# Reshaping a nanobody against an archaeal Alba-like protein

The nanobody covers a largely hydrophobic surface made of a helix, the loop that follows it and the neighbouring strands, with charged side chains along the border. This surface belongs to the target, a DNA/RNA-binding protein Alba-like domain-containing protein from Archaea.

Target sequence: MQFTTQNAPEVMIKARGKFIARAVDVAEVASKRFLENNVEVKNLKIDSEEFENKEGKKVRVSTIEITLAKK

Starting nanobody: QWQLVESGGGLVQAGGSLRLSCTASGFTSPMILTGWYRQTAGNEREWVAFIFYNGAANYADSVKGRFTISRDNAKNTVYLQMNSLKPEDTAVYYCATIAFVGGRAGDYWGQGTPVTVSS

The predicted pose of the binder on its target:
Amino acid sequence: MQFTTQNAPEVMIKARGKFIARAVDVAEVASKRFLENNVEVKNLKIDSEEFENKEGKKVRVSTIEITLAKK
Amino acid sequence: QWQLVESGGGLVQAGGSLRLSCTASGFTSPMILTGWYRQTAGNEREWVAFIFYNGAANYADSVKGRFTISRDNAKNTVYLQMNSLKPEDTAVYYCATIAFVGGRAGDYWGQGTPVTVSS
């Protein structure tokens, strides 16, 4: 998982492949339980990436970007 | 077994400062999103500040400019520096965090550390 600041006070969670479920878990707990009156999921972007593995083979993985923002 | 330990509370005169600490252990991840809450008798807990793992922080309007939340990832610790304290800041302060235990994310809460600000 990666975290980036786009616009204060927004935070973007980026994840790919098997880490997508972890990113979703964090966003859900943050927005629905922990900070439900203070933070919301502002945006979701679903996409894919292509990269070469160690064997030189191209592989394609799913990606997600989840934007959390203060309400 | 996971643990969140708050420390640094106490009695201080108005205008003074305190630094609260929250140290995590027993989680299978870093503290991903950590906040401080406070509670006075007979009232619901009030959000004070939160900080993401990357250091992005936000504050309740009542504490902006006076309180600073920060983190030391090497020590698994989040701090709340409280300056220019007022009697209305008197409360029990709770650390809370989002982290993983095993493969599941959850929200976890400390036991609280009392802060009293006298006039």

All structures and effects described here come from computation, and none has been measured in an experiment. Residues are numbered sequentially along each chain, not by an antibody scheme. Every swap is made in the binder, on the best design so far.

## I32E

What happens when an acid replaces isoleucine in CDR1? With I32E, predicted binding is essentially unchanged. I32 lies against the target's F3 and V26, whereas glutamate reaches the target's M1 instead. The exchange appears to be about even, and the starting design stays.

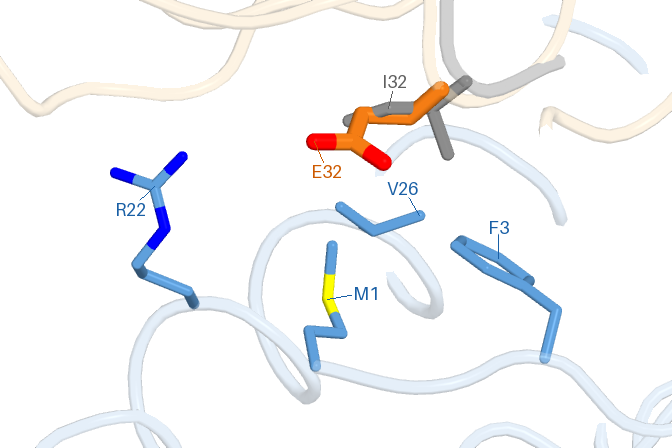
I32E beside target M1, F3, R22 and V26, with the old side chain gray, the new one orange and target residues blue. Here and below, any dashes link polar atoms that lie close in one sampled model; the text goes by what most predictions agree on, which may be fewer bonds.

## F52Y and R104P

How does the design fare with F52Y in CDR2 and R104P in CDR3? Predicted binding is improved, and both swaps are carried forward. Y52 keeps phenylalanine's contact with target V11, though here not with L68. P104 grazes target D25, where arginine has no steady partner.

Elsewhere, binder N54 gains a hydrogen bond to target T5, while binder A105 gains a backbone hydrogen bond to target D25 and a contact with V26. Proline may steady CDR3, but neither swap can be credited alone.

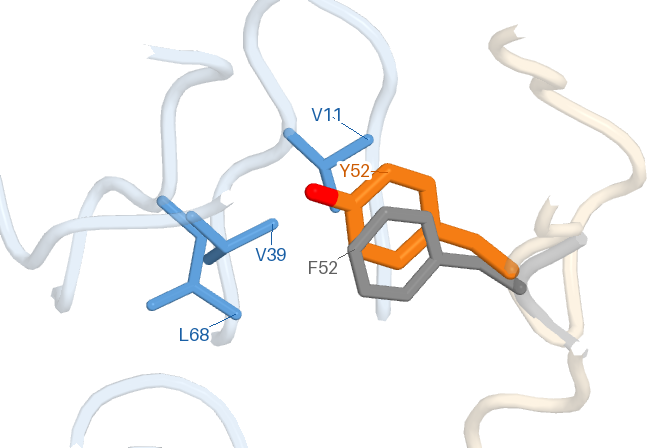
F52Y with target V11, V39 and L68.

## I98T

Can threonine stand in for I98 of CDR3? I98T brings a large predicted loss and is dropped. Isoleucine nestles among target V26, V29, A30 and F34, while the variant cannot be placed on the target with confidence. A smaller, polar side chain probably covers this greasy helix face poorly.

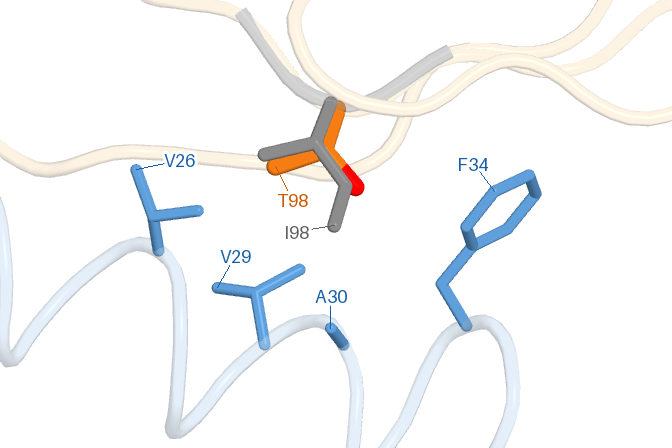
I98T with target V26, V29, A30 and F34.

## D107L

What follows from trading a CDR3 aspartate for leucine? D107L gives a predicted gain and joins the best design so far. Aspartate touches target V29 and F34 and forms a salt bridge with R33. Leucine rests against target R33 and F34, and binder L33 now reaches target A30. Nonpolar packing beside the aromatic ring seems to be worth more than the charge pair.

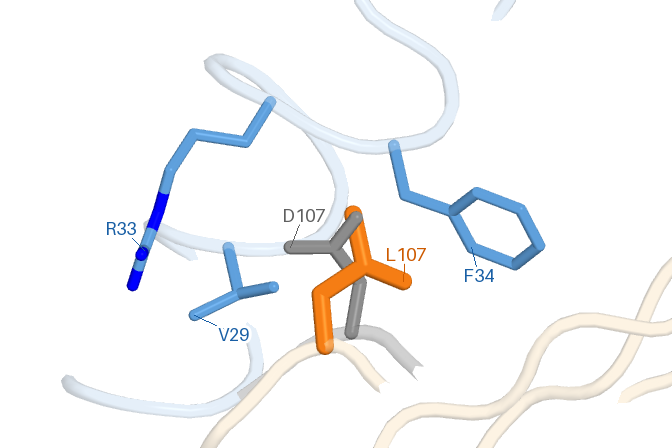
D107L with target V29, R33 and F34.

## A105Y

Does an aromatic ring suit position 105 of CDR3? Predicted binding is sharply reduced by A105Y, so alanine stays. Tyrosine keeps the contacts with target D25 and V26 and adds R22, but the backbone hydrogen bond to D25 disappears, and binder F100 leaves target V26. The extra bulk probably pushes the loop out of its close fit.

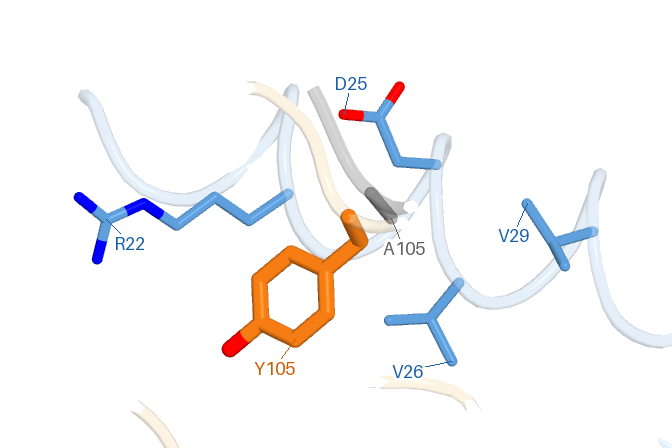
A105Y with target R22, D25, V26 and V29.

## T34Y

What does tyrosine do at the binder's position 34, in CDR1? T34Y produces a predicted loss and is set aside. Threonine and tyrosine alike only brush the target's F34. Meanwhile binder L33 loses target A30, and binder N58 loses target K70, suggesting that the ring disturbs the fit without adding useful packing.

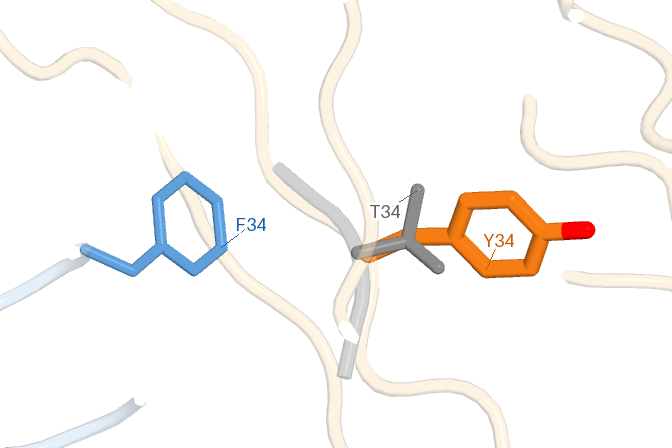
Binder swap T34Y beside the target's F34.

## L33W and N54S

How do L33W in CDR1 and N54S in CDR2 work together? The predicted loss is large, and neither is kept. Binder L33 sits against target A30, F34 and L35, while N54 touches target F3 and hydrogen-bonds to T5. The variant has no reliable modelled placement. Crowding by tryptophan, removal of the asparagine amide, or both could be responsible.

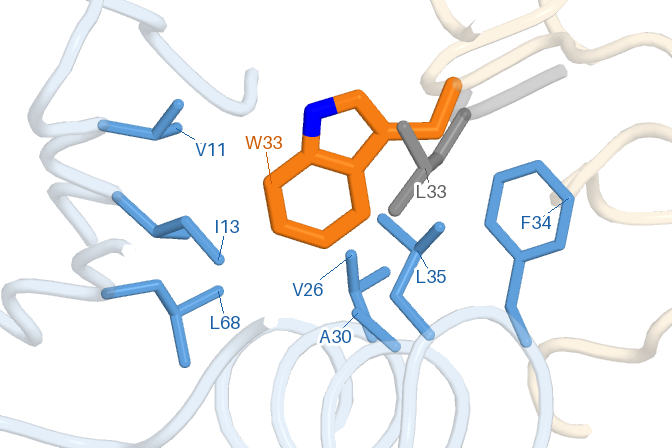
L33W amid target residues including V26, A30, F34 and L35.

## L107W

Is tryptophan a match for leucine at CDR3 position 107? With L107W, predicted binding is reduced, and leucine remains. Both side chains meet target R33 and F34, so the contacts do not explain the difference. The broad, rigid ring may simply fit less well.

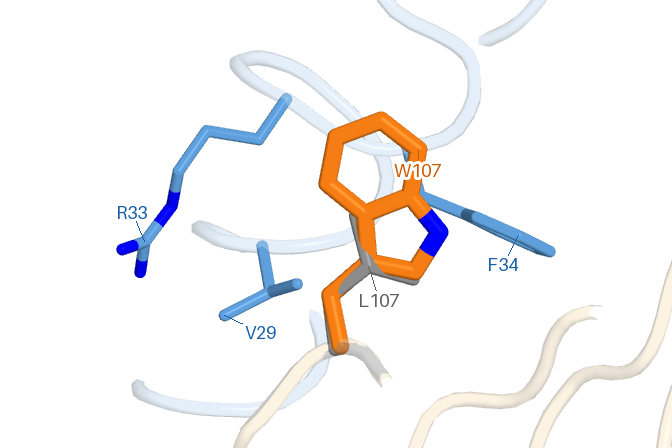
L107W with target V29, R33 and F34.

## I32E in a new background

What does I32E do now that the binder carries Y52, P104 and L107? This time predicted binding is improved, and the swap is retained. Glutamate touches target M1, F3 and V26, just as isoleucine does in this background, while binder L33 loses its contact with target F34.

These contacts offer no clear reason for the gain. Unlike in the earlier attempt, however, glutamate does not give up target F3 and V26, which may be why the same swap fares differently.

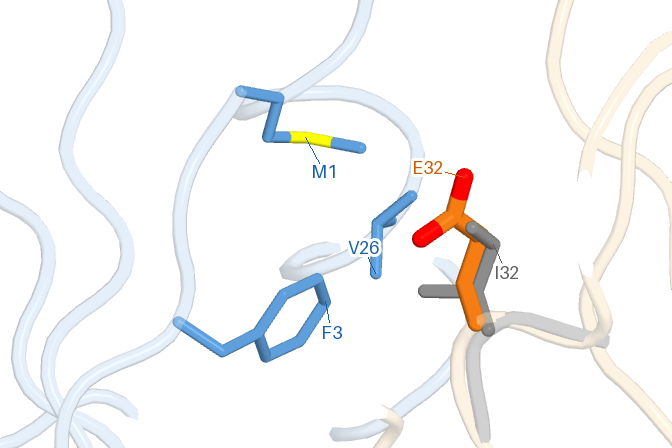
I32E with target M1, F3 and V26.

## Y52M

Can a flexible chain replace the ring at CDR2 position 52? Y52M leads to a predicted loss, so tyrosine stays. The ring spans target F3, V11 and L68, whereas methionine misses L68 and the binder shifts. Binder F50 picks up target V11 and F34, binder L33 trades target A30 and L35 for F34, and binder W47 loses target N38. The ring may help seat the nanobody on the strands.

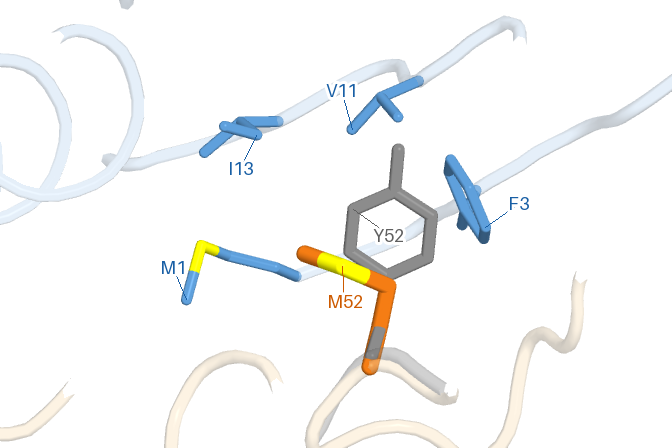
Y52M with target M1, F3, V11 and I13, the old binder laid onto the new pose.

## S29E and F100Y

What comes of pairing S29E in CDR1 with F100Y in CDR3? Predicted binding is greatly reduced, and the pair is discarded. Binder S29 only skims target R22, while glutamate lies against it and forms a salt bridge. Y100 keeps target R22 but loses phenylalanine's contact with V26, and binder L33 regains target F34. The swaps cannot be judged separately, but a new salt bridge evidently does not guarantee a predicted gain.

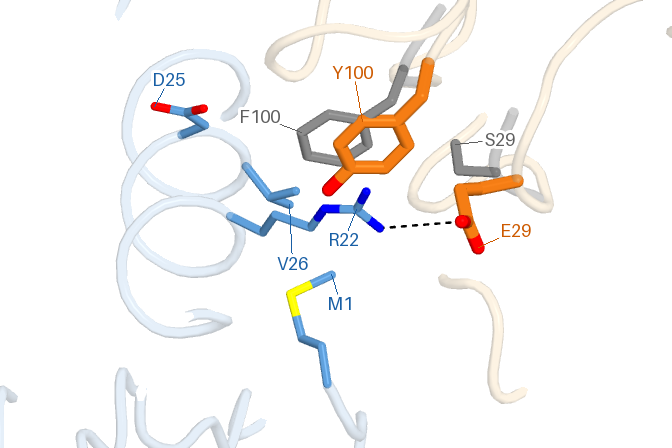
F100Y and S29E with target M1, R22, D25 and V26.

## Y53V and N58S

How does CDR2 respond to the smaller side chains of Y53V and N58S? The result is a predicted gain, and both enter the best design so far. Valine touches target F3 as tyrosine does. Position 58 moves from target K70 to P9, and binder L33 recovers target F34. Smaller residues may let the loop settle more comfortably, though either swap could account for the effect.

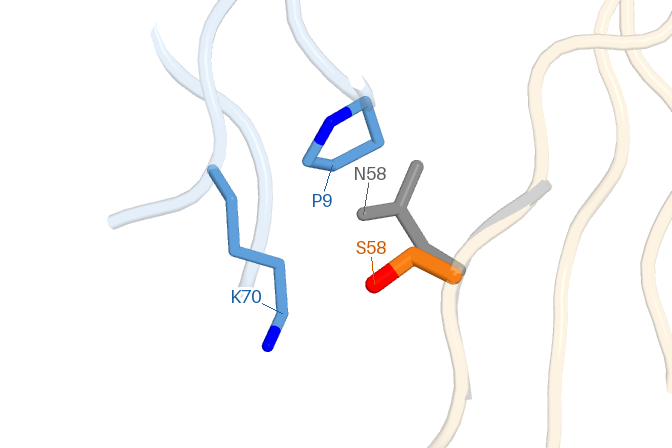
N58S with target P9 and K70.

## L33M and A96T

What is the effect of L33M in CDR1 alongside A96T in CDR3? Predicted binding is reduced, and neither goes forward. Methionine keeps target A30 and F34 but misses L35, while threonine meets F34 as alanine does.

Binder F50, F100 and A105 gain contacts, but binder E32, Y37 and W47 lose their packing against target M1, F34 and N38, respectively. Either swap may unsettle the fit around the target's F34 and L35.

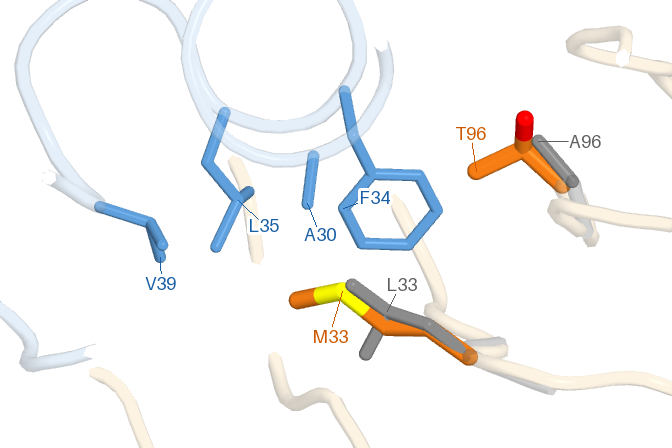
L33M and A96T with target A30, F34, L35 and V39.

## Y52V and A105V

Does valine serve in both CDR2 and CDR3? Y52V with A105V causes a large predicted loss and is not adopted. V52 retains target V11 but gives up F3 and L68. V105 touches target D25 and V29 but lacks alanine's backbone hydrogen bond. Among other changes, binder E32 leaves target M1 and F3 and forms a salt bridge with R22. Both swaps echo earlier losses at these positions, so both may contribute.

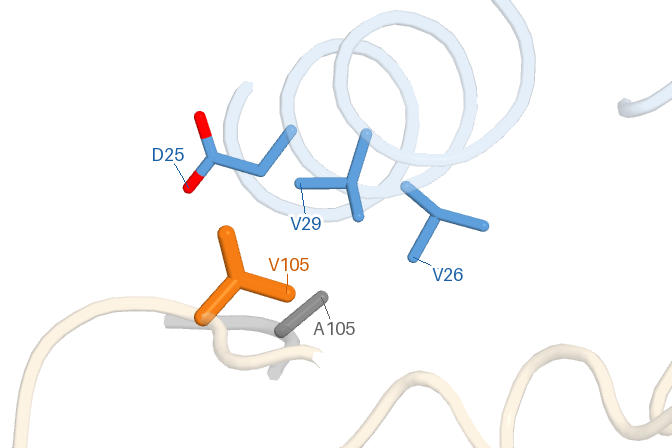
A105V with target D25, V26 and V29.

## L107M

How does methionine compare with leucine at CDR3 position 107? Predicted binding is strongly reduced by L107M, and leucine is kept. Methionine still meets target R33 and F34, and binder F100 gains target D25. In the binder's framework, however, Y37 loses target L35 and W109 loses target F34. Leucine's compact, branched shape may support this surrounding packing in a way that hydrophobicity alone cannot.

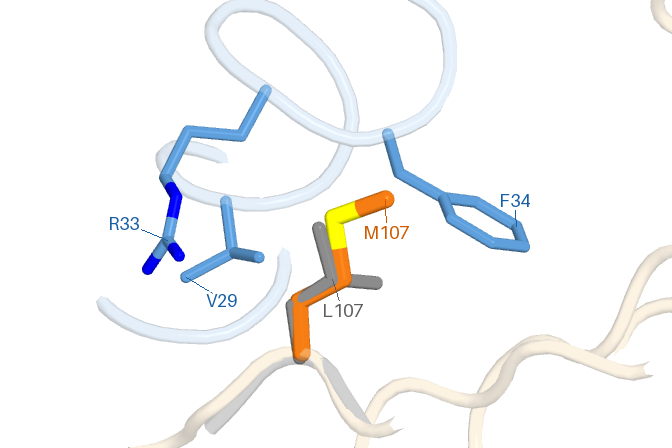
L107M with target V29, R33 and F34.

## I98N and P104K

What do I98N and P104K do together in CDR3? They bring a large predicted loss and are left behind. I98 covers target V26, V29, A30 and F34, while P104 only grazes target D25. No dependable pose emerges for the variant. The resemblance to I98T points toward the polar residue at 98, although removing proline may also matter.

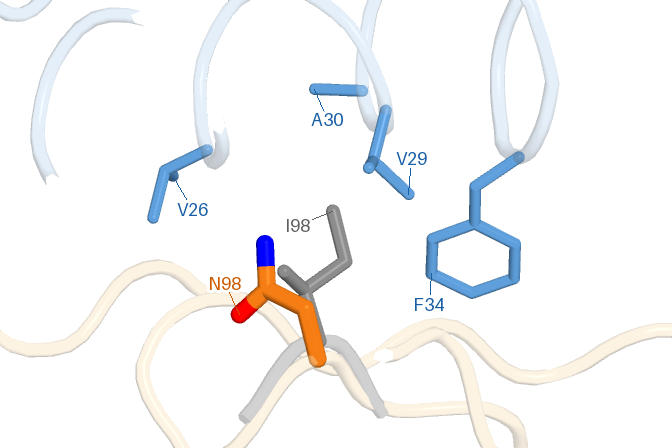
I98N with target V26, V29, A30 and F34, the variant laid onto the earlier design's pose.

## E32I and S58N

What if E32I in CDR1 and S58N in CDR2 restore the starting residues? Predicted binding is reduced, so E32 and S58 stay. Isoleucine keeps target F3 and V26 but loses M1, position 58 returns from target P9 to K70, and binder A105 gains target V26. The loss agrees with the earlier gain from I32E alone, leaving the separate value of S58 unsettled.

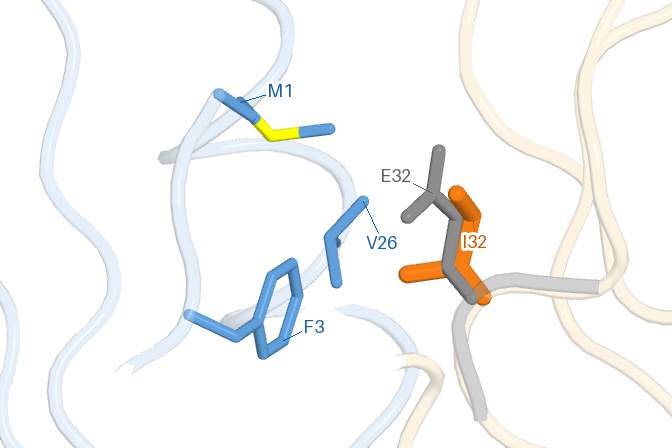
E32I with target M1, F3 and V26.

## A56L and A105L

How does the binder take to leucines from A56L in CDR2 and A105L in CDR3? A large predicted loss follows, and both alanines remain. A56 lightly touches target T5, P9 and V11, whereas L56 meets target M12 and K14 in a shifted pose. L105 spreads over target D25, V26 and V29 but loses the backbone hydrogen bond, and binder E32 again leaves target M1 and F3 for R22. Bulk at 105 is a likely cause, though L56 may share the blame.

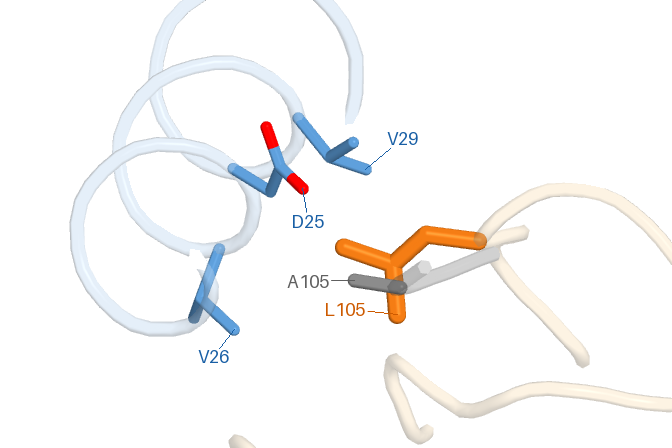
A105L with target D25, V26 and V29.

## The resulting design

The best design overall is the one reached with Y53V and N58S, which also carries I32E, F52Y, R104P and D107L. Its predicted binding is greatly improved over the start, and its interface is modelled with confidence.

Final nanobody: QWQLVESGGGLVQAGGSLRLSCTASGFTSPMELTGWYRQTAGNEREWVAFIYVNGAASYADSVKGRFTISRDNAKNTVYLQMNSLKPEDTAVYYCATIAFVGGPAGLYWGQGTPVTVSS

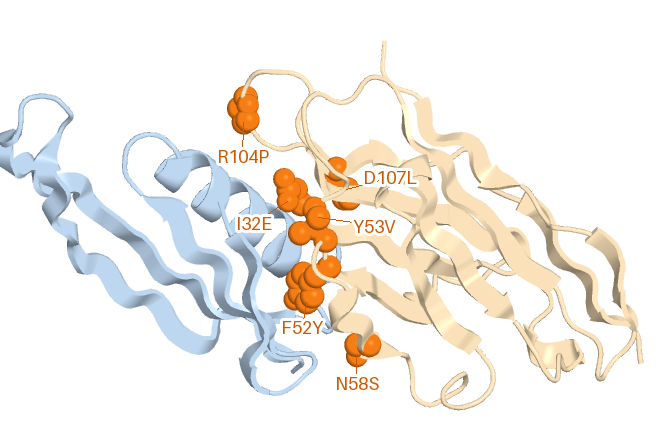
The whole final complex, with the target pale blue, the binder pale orange and side chains that differ from the start as orange spheres.

## What this target wants from a binder

The predictions favor a closely fitted hydrophobic cover over the target's helix and its loop residues F34 and L35. Binder I98 and L107 supply branched, nonpolar side chains, supported by L33, A96 and F100. The framework aromatics Y37, W47 and W109, along with F50 of CDR2, complete the cover, although no swap tests them.

On the target's strands, the predictions favor an aromatic ring at binder position 52, with V53 and S58 favored as a pair. At the edges they favor glutamate at 32, depending on the background, and alanine at 105, where each larger residue tried loses the backbone hydrogen bond to target D25.

They argue against polar residues at binder position 98, bulk at 105, tyrosine at 34, and methionine or tryptophan at 107. On this surface, an added contact or salt bridge appears to be worth little if the surrounding fit suffers.